Q: A tryptophan in a loop near the start of the target, adenine phosphoribosyltransferase, lies against both chains of an antibody Fv.

The target reads: MTDDLGDRLRSAFGWTDPGDGTGYLVSNRSGWWRDPLIISSLGDALGALFRDSSPTVVVSPEVTGFLLGPLVARALGAGFVEAYRAGVRRPIAEPMRWAEVPSDHRGEKQLLGVREGLVKPTDRVLVVDDWAATGAQVRALRSLLGDTYVGAAVIVDECPPAVATELTIRGLLRGADL

The starting antibody reads: VH: QVQLQESGPGLVKPSETLSLTCTVSGGYDPSLRYYWGWIRQPPGKGLEWIGSIYQSGSTSYNPSLKSRVTISVDTSKNQFSLKMNSMTAADTAVYYCARKALEFDDDEEPKVKLDDDYWGQGTLVTVSS VL: QSALTQPPSVSGAPGQRVAISCTGSSANPFANGLRHWYQQLPRTAPKLLIYGSSNRLSGVPDRFSGSQSGTSASLVITGLQPEDEADYFCQSLQRGFLAAVFGTGTKVTVL

Predicted starting complex, target first:
């Protein structure tokens, strides 16, 4: 199989200096969104990872997941539902179901939430995001989705293999492939 | 503190295989992801990246050396290794192992942590008959 | 061999300014990456001084500074001291995090 999308993802990926003097460089993925061949292909490529599961709904967390989730939903003929973080300044009028996302260490715990009633018990739900590294966000979303959860599709899967198997996480690439 | 130590033979005959091991002690942070590299420096010359291995086992090699090089990791022993086949006099160099760190967070973009950059002391490998 | 070219040597008297260039072809993907700078004292392993073109690591004197414009980067040492006599290498970590390229190296001599 030619990996033309994979080659384009690698070529458009970069490191950026955030300018904060902390000893870090951050990934720069704007080249992915800016490239019309990448952005037009990602929906189909991510959707193909779970086409056999026939997802009816895609769920993605803010912020970058909102770029990808609708593309995958369109490719699959599925609906899209947003997952929000607690503490966003703008209030959400509808009732939410929240799950805790533990930090790696003694850092702050975070919450991810989905509006009640948007996912039905008969749905087959695919989680979509750009990156999975610990699986913590995916695990939180799976706990909200229960039996409707079919898996998670990501551009880059950096999870330990046991975590990826437990959570049914599939990626287009590993981080080392970039 | 984090220390890396290269070990292996200091003398290798032409056409034989070099086998080096790097042992890592101290300083493991479970919130980080690590990759390890081998770099060599011929006497009086510059640094040449040989290859790297990520903690998942994924590798990347210098294209000019790729046909002769294998890097592997044994996480149970905190060791990673270099094998280089078909050694010649041109391969005489100080061989360094190094570790770098990445931070992956599901909530944030991946980061490379440049202040987590540790090197071994280096070991001289001479290729001579 | 290397996509990143440095002058083989530069020299200066104590207190003077020296500059080390690190350049590559725009056709080489590593030449577009951010430049990092290593100092290698005699018989020692390289140590990172500057990352991300201009950021000094903790403990690096402020007489060391880096800059980059496109595929050309520079390390500048002002107020040159005898202990600055070493080899200096630039590096690029372009495209992913496993692959690296080092510059050809520059010997700094303090007269």

How should its candidates be read?

A: Every structure is a model, and every binding outcome is predicted from those models rather than measured. Numbering runs sequentially along each chain. Antibody residues are marked heavy or light, and all others belong to the target.

Q: The first candidate changes light Asn55 to Tyr and light Phe97 to Met. The asparagine, in CDR-L2, hydrogen-bonds to Asp17, and the phenylalanine, in CDR-L3, contacts Trp15, Gly175 and Ala176. What happens?

A: The pair is predicted to impair binding severely. No reliable pose emerges, so neither replacement can be singled out.

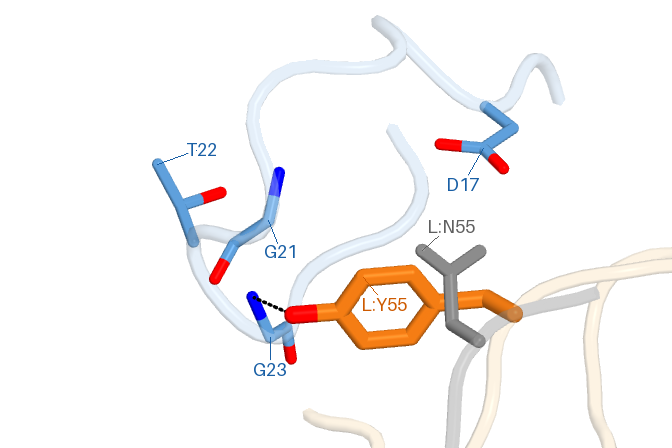
Light Asn55 to Tyr near Asp17 and Gly23, with the old side chain gray, the new one orange and target residues blue. The close-ups each come from a single predicted structure, whose polar contacts are dashed; the text goes by what most predictions agree on, which may be fewer bonds.

Q: And heavy Asp106 to Glu? This CDR-H3 aspartate hydrogen-bonds to the backbone from Ala133 through Gln137.

A: It is a better predicted binder and becomes the current lead. Heavy Glu106 moves against Gln110, while heavy Glu108 gains a bond to the Thr134 backbone. Backbone amides suit a carboxylate, and this rearrangement may supply one more comfortably.

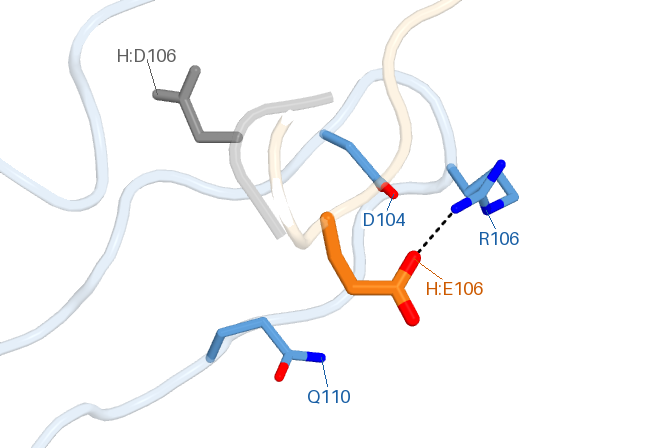
Heavy Asp106 to Glu near Asp104 and Gln110, with the old binder overlaid on the new pose.

Q: Next come heavy Val112 to Lys and light Phe97 to Gly. In the current lead, the valine touches Trp15 and pairs backbones with Leu25, while the phenylalanine meets Trp131, Glu158 and Gly175.

A: Predicted binding is about unchanged, and neither is kept. The pose shifts and light Gly97 has no lasting contact, but heavy Lys112 retains the backbone pairing and lies against Trp15 and Leu25. Its hydrocarbon stem probably stands in for valine.

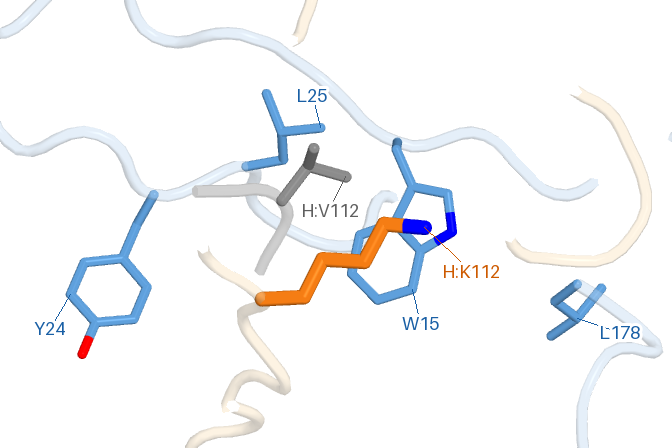
Heavy Val112 to Lys beside Trp15 and Leu25.

Q: What about light Tyr51 to Ser? This framework tyrosine bonds to the Gly23 backbone and rests against Gly23 and Leu25.

A: The calculation disfavors it. Serine makes no steady contact, probably because it is too short to deliver its hydroxyl or cover the surface the ring does.

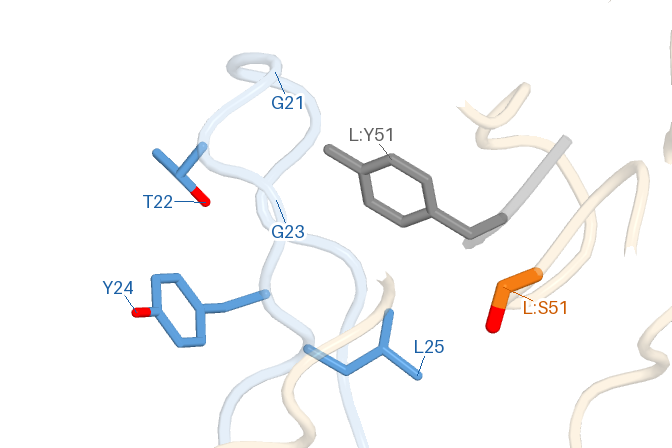
Light Tyr51 to Ser near Gly23 and Leu25.

Q: Suppose heavy Arg33 goes to Lys and light Gly52 to Val. The CDR-H1 arginine bonds to the backbones of Ala133 and Glu158 and forms a salt bridge with Glu158. The glycine grazes Asp17 and Leu25.

A: That is a far poorer predicted binder, without a dependable pose. Lysine offers fewer hydrogen bonds and valine may crowd its neighbors, but the effects cannot be separated.

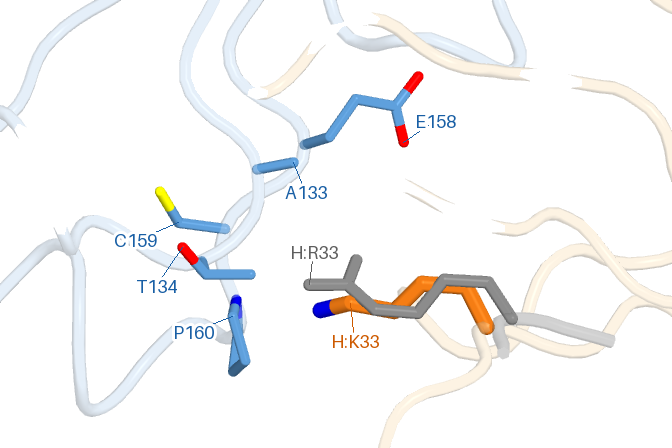
Heavy Arg33 to Lys near Ala133 and Glu158.

Q: How does heavy Leu114 to Ile fare? The leucine pairs backbones with Gly23 and leans on Leu25.

A: The calculation is essentially indifferent, so leucine stays. Isoleucine keeps the backbone bond and touches Gly23 instead of Leu25, suggesting some latitude in side-chain shape.

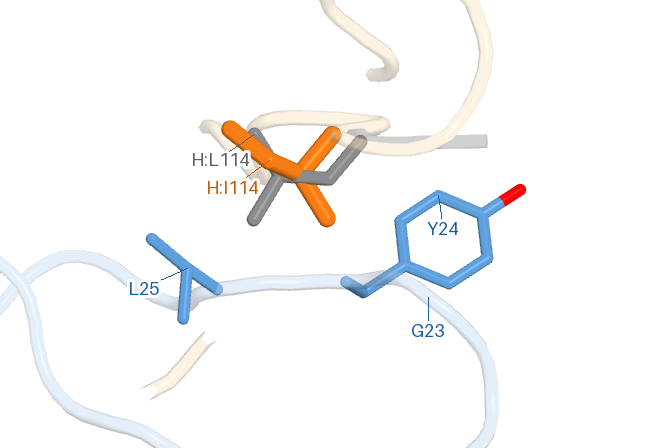
Heavy Leu114 to Ile beside Gly23, Tyr24 and Leu25.

Q: Light Gly96, in CDR-L3, holds only a backbone bond to Leu178. What of light Gly96 to Met?

A: This is predicted to stabilize the complex and joins heavy Glu106 in the current lead. Methionine preserves the bond and reaches Trp131, Gly175 and Leu178, apparently filling a hydrophobic space that glycine leaves empty.

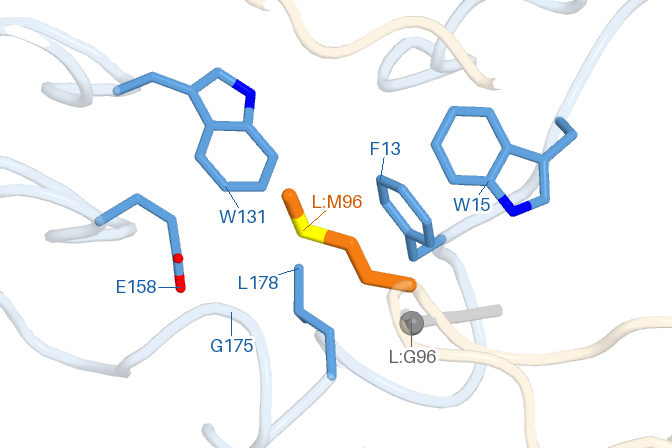
Light Gly96 to Met among Trp131, Gly175 and Leu178.

Q: Now take heavy Arg33 to Asn alone, where arginine bonds to the Ala133 and Glu158 backbones.

A: Predicted binding is impaired. Asparagine finds no stable partner, and heavy Tyr54 loses its bond to Glu158. Reaching those backbone carbonyls seems to take a long hydrogen-bond donor.

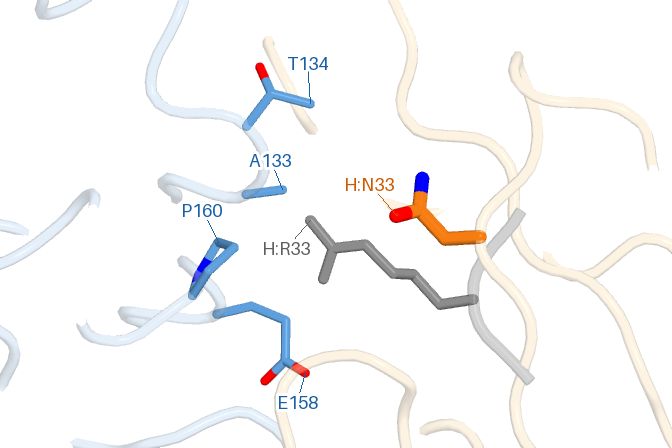
Heavy Arg33 to Asn near Ala133 and Glu158.

Q: And heavy Pro110 to Val? The proline nestles against Trp15, Ser27 and Trp131 and pairs backbones with Ser27.

A: It is predicted to destabilize the complex. Valine keeps the pairing and the Trp131 contact but leaves Trp15. The pose shifts, and heavy Glu103 lets go of Tyr24. Proline's rigidity may help hold the long CDR-H3 in shape.

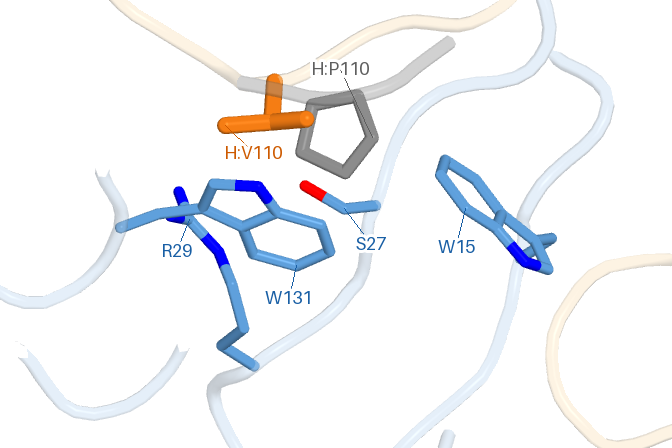
Heavy Pro110 to Val among Trp15, Ser27 and Trp131.

Q: Another candidate combines heavy Glu106 to Asp with light Leu34 to Pro. The glutamate touches Gln110, and the CDR-L1 leucine touches Thr16 and Leu25.

A: The combination is a poorer predicted binder. Heavy Asp106 reclaims the Ala133 to Gln137 backbone as heavy Glu108 loses its bonds there, so the two acids appear to compete for one site. Light Pro34 touches Trp15 instead of the leucine's partners and may also contribute to the decline.

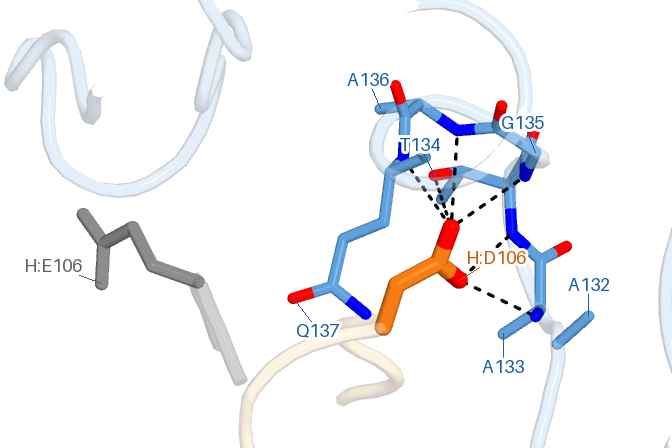
Heavy Glu106 to Asp beside Ala133 through Gln137, with the old binder overlaid on the new pose.

Q: What follows from heavy Ser31 to Gly with light Arg95 to Leu? The serine just brushes His105. The arginine bonds through its backbone to Trp15 and contacts Leu178, though it sits near the similarly charged Arg10.

A: Together they are disfavored by the calculation. Heavy Gly31 only skims Asp104 and His105, light Leu95 only skims Arg10 and Trp15, and heavy Arg33 loses its backbone partners. Any relief from repulsion seems insufficient to offset the losses.

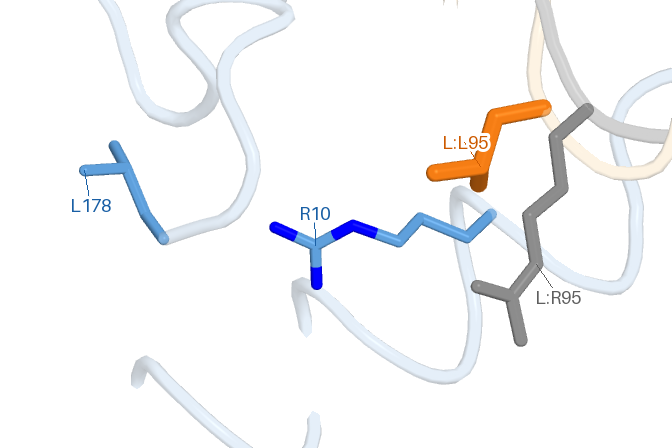
Light Arg95 to Leu near Arg10 and Leu178.

Q: And light Arg95 to Val by itself, starting from those same contacts?

A: It is predicted to impair binding. Valine hardly reaches Trp15, and both the backbone bond and the Leu178 contact disappear. As with leucine, a shorter hydrophobic side chain seems unable to replace arginine's reach.

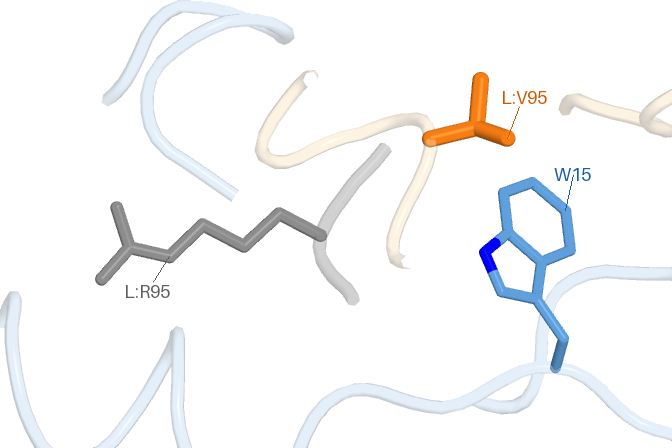
Light Arg95 to Val near Trp15, with the old binder overlaid on the new pose.

Q: Consider heavy Leu102 to Glu with heavy Glu109 to Ser. The leucine contacts Trp15, and the glutamate forms a salt bridge with Arg29.

A: Predicted binding holds roughly level, and the current lead stands. Heavy Ser109 hydrogen-bonds to Arg29, perhaps partly replacing the bridge. Heavy Glu102 sits near the negative Glu158, and the contacts do not explain why this costs so little.

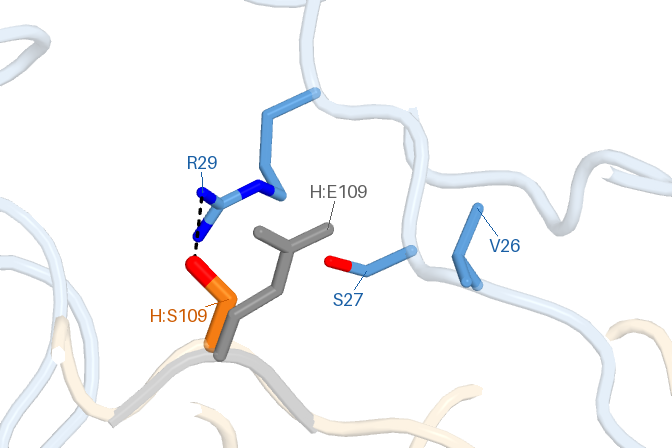
Heavy Glu109 to Ser near Ser27 and Arg29.

Q: What about heavy Lys111 to Gln with heavy Lys113 to Ile? Both lysines lie against Tyr24, and the first also meets Val26.

A: The calculation strongly disfavors them and yields no trustworthy pose. Lysine's long stem and charge suit an aromatic face, which may matter here, though the individual effects are unresolved.

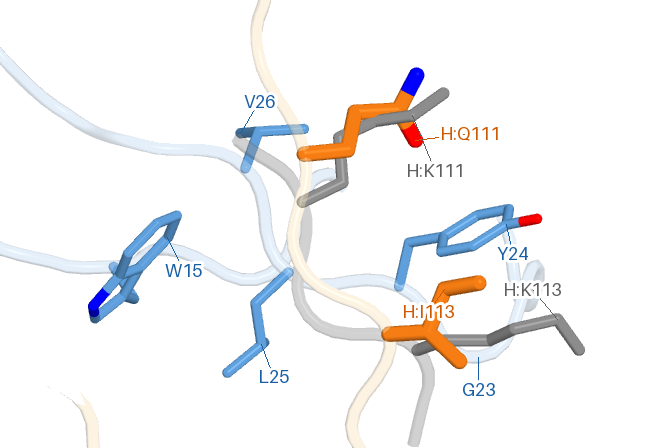
Heavy Lys111 to Gln and heavy Lys113 to Ile near Tyr24 and Val26.

Q: Then heavy Ser31 to Tyr comes with light Met96 to Phe. The serine lightly touches His105, while the methionine contacts Trp131, Gly175 and Leu178.

A: These are predicted to improve binding, and both enter the current lead. Heavy Tyr31 settles against Asp104 and His105. Light Phe96 keeps methionine's contacts and adds Phe13, Trp15 and Glu158. A ring plausibly suits that aromatic hollow, but the credit belongs to the pair.

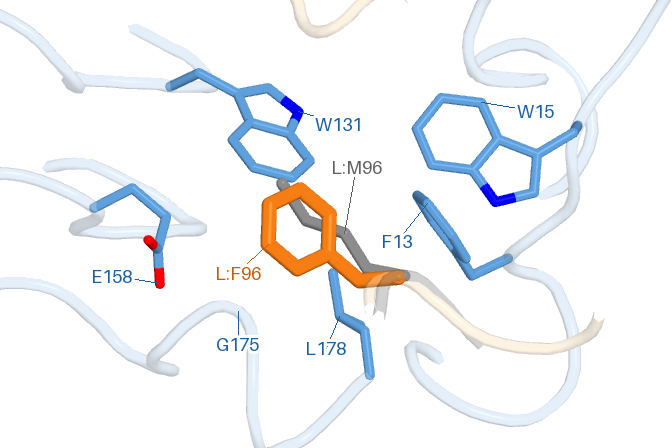
Light Met96 to Phe among Phe13, Trp15, Trp131 and Leu178.

Q: With that tyrosine against Asp104 and His105, what does heavy Tyr31 to Phe do?

A: It gives a much poorer predicted binder. The ring keeps both contacts, while heavy Arg33 loses its bond to Glu158 and light Phe96 its bond to Leu178. The hydroxyl may suit these polar surroundings, but the local contacts do not account for so large a drop.

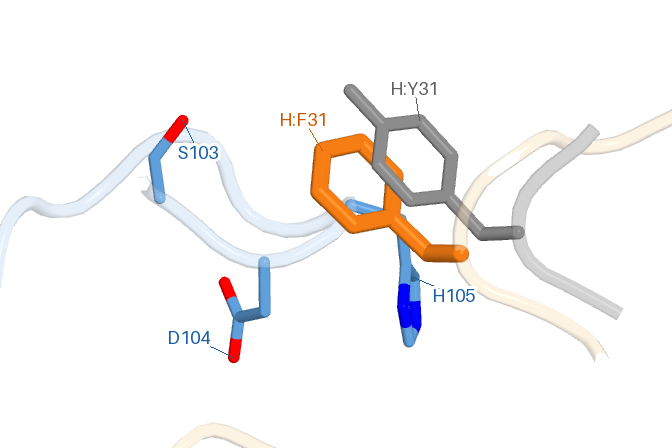
Heavy Tyr31 to Phe beside Asp104 and His105.

Q: And heavy Lys113 to Phe, where the lysine lies along Tyr24?

A: The complex is predicted to be greatly destabilized. Phenylalanine still touches Tyr24, but heavy Glu103 loses that residue and heavy Leu102 loses Trp15. Taken with the isoleucine candidate, this suggests that hydrophobic contact cannot substitute for lysine's charge or flexibility.

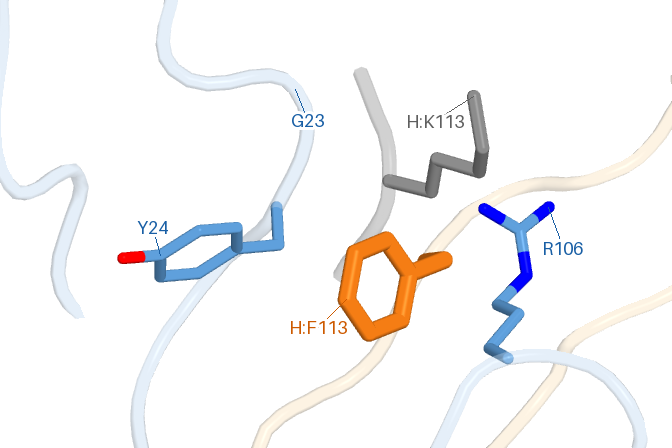
Heavy Lys113 to Phe beside Tyr24.

Q: Which design comes out best overall?

A: The one carrying heavy Tyr31, heavy Glu106 and light Phe96. It is a far better predicted binder than the start, with a confidently modeled interface.

Its sequence is: VH: QVQLQESGPGLVKPSETLSLTCTVSGGYDPYLRYYWGWIRQPPGKGLEWIGSIYQSGSTSYNPSLKSRVTISVDTSKNQFSLKMNSMTAADTAVYYCARKALEFDEDEEPKVKLDDDYWGQGTLVTVSS VL: QSALTQPPSVSGAPGQRVAISCTGSSANPFANGLRHWYQQLPRTAPKLLIYGSSNRLSGVPDRFSGSQSGTSASLVITGLQPEDEADYFCQSLQRFFLAAVFGTGTKVTVL

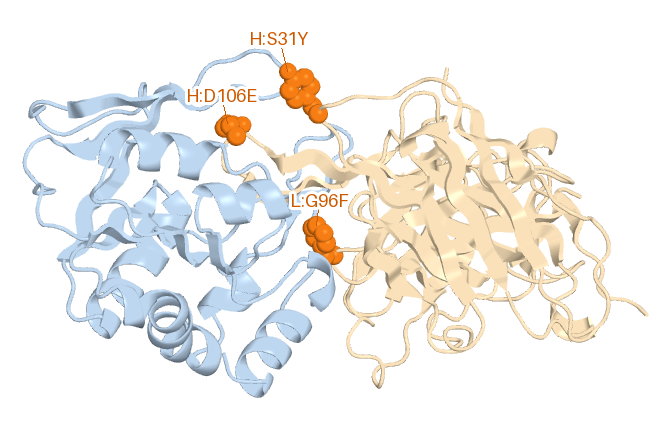
The whole final complex, with the target pale blue, the binder pale orange and side chains that differ from the start as orange spheres.

Q: So what does this target want from a binder?

A: The predictions favor a large hydrophobic side chain at light 96, filling the hollow around Trp15, Trp131 and Leu178. They favor glutamate at heavy 106, which leaves heavy Glu108 to engage the Ala133 to Gln137 backbone. Heavy Pro110 appears to shape a CDR-H3 whose positions 112 and 114 pair backbones with Leu25 and Gly23 and allow some side-chain variation. Lysine suits heavy 113, arginine suits heavy 33 and light 95, and tyrosine suits heavy 31 and light 51.

The predictions argue against shortening those arginines or light Tyr51, removing the hydroxyl of heavy Tyr31, replacing heavy Pro110 with valine, or making heavy 113 hydrophobic.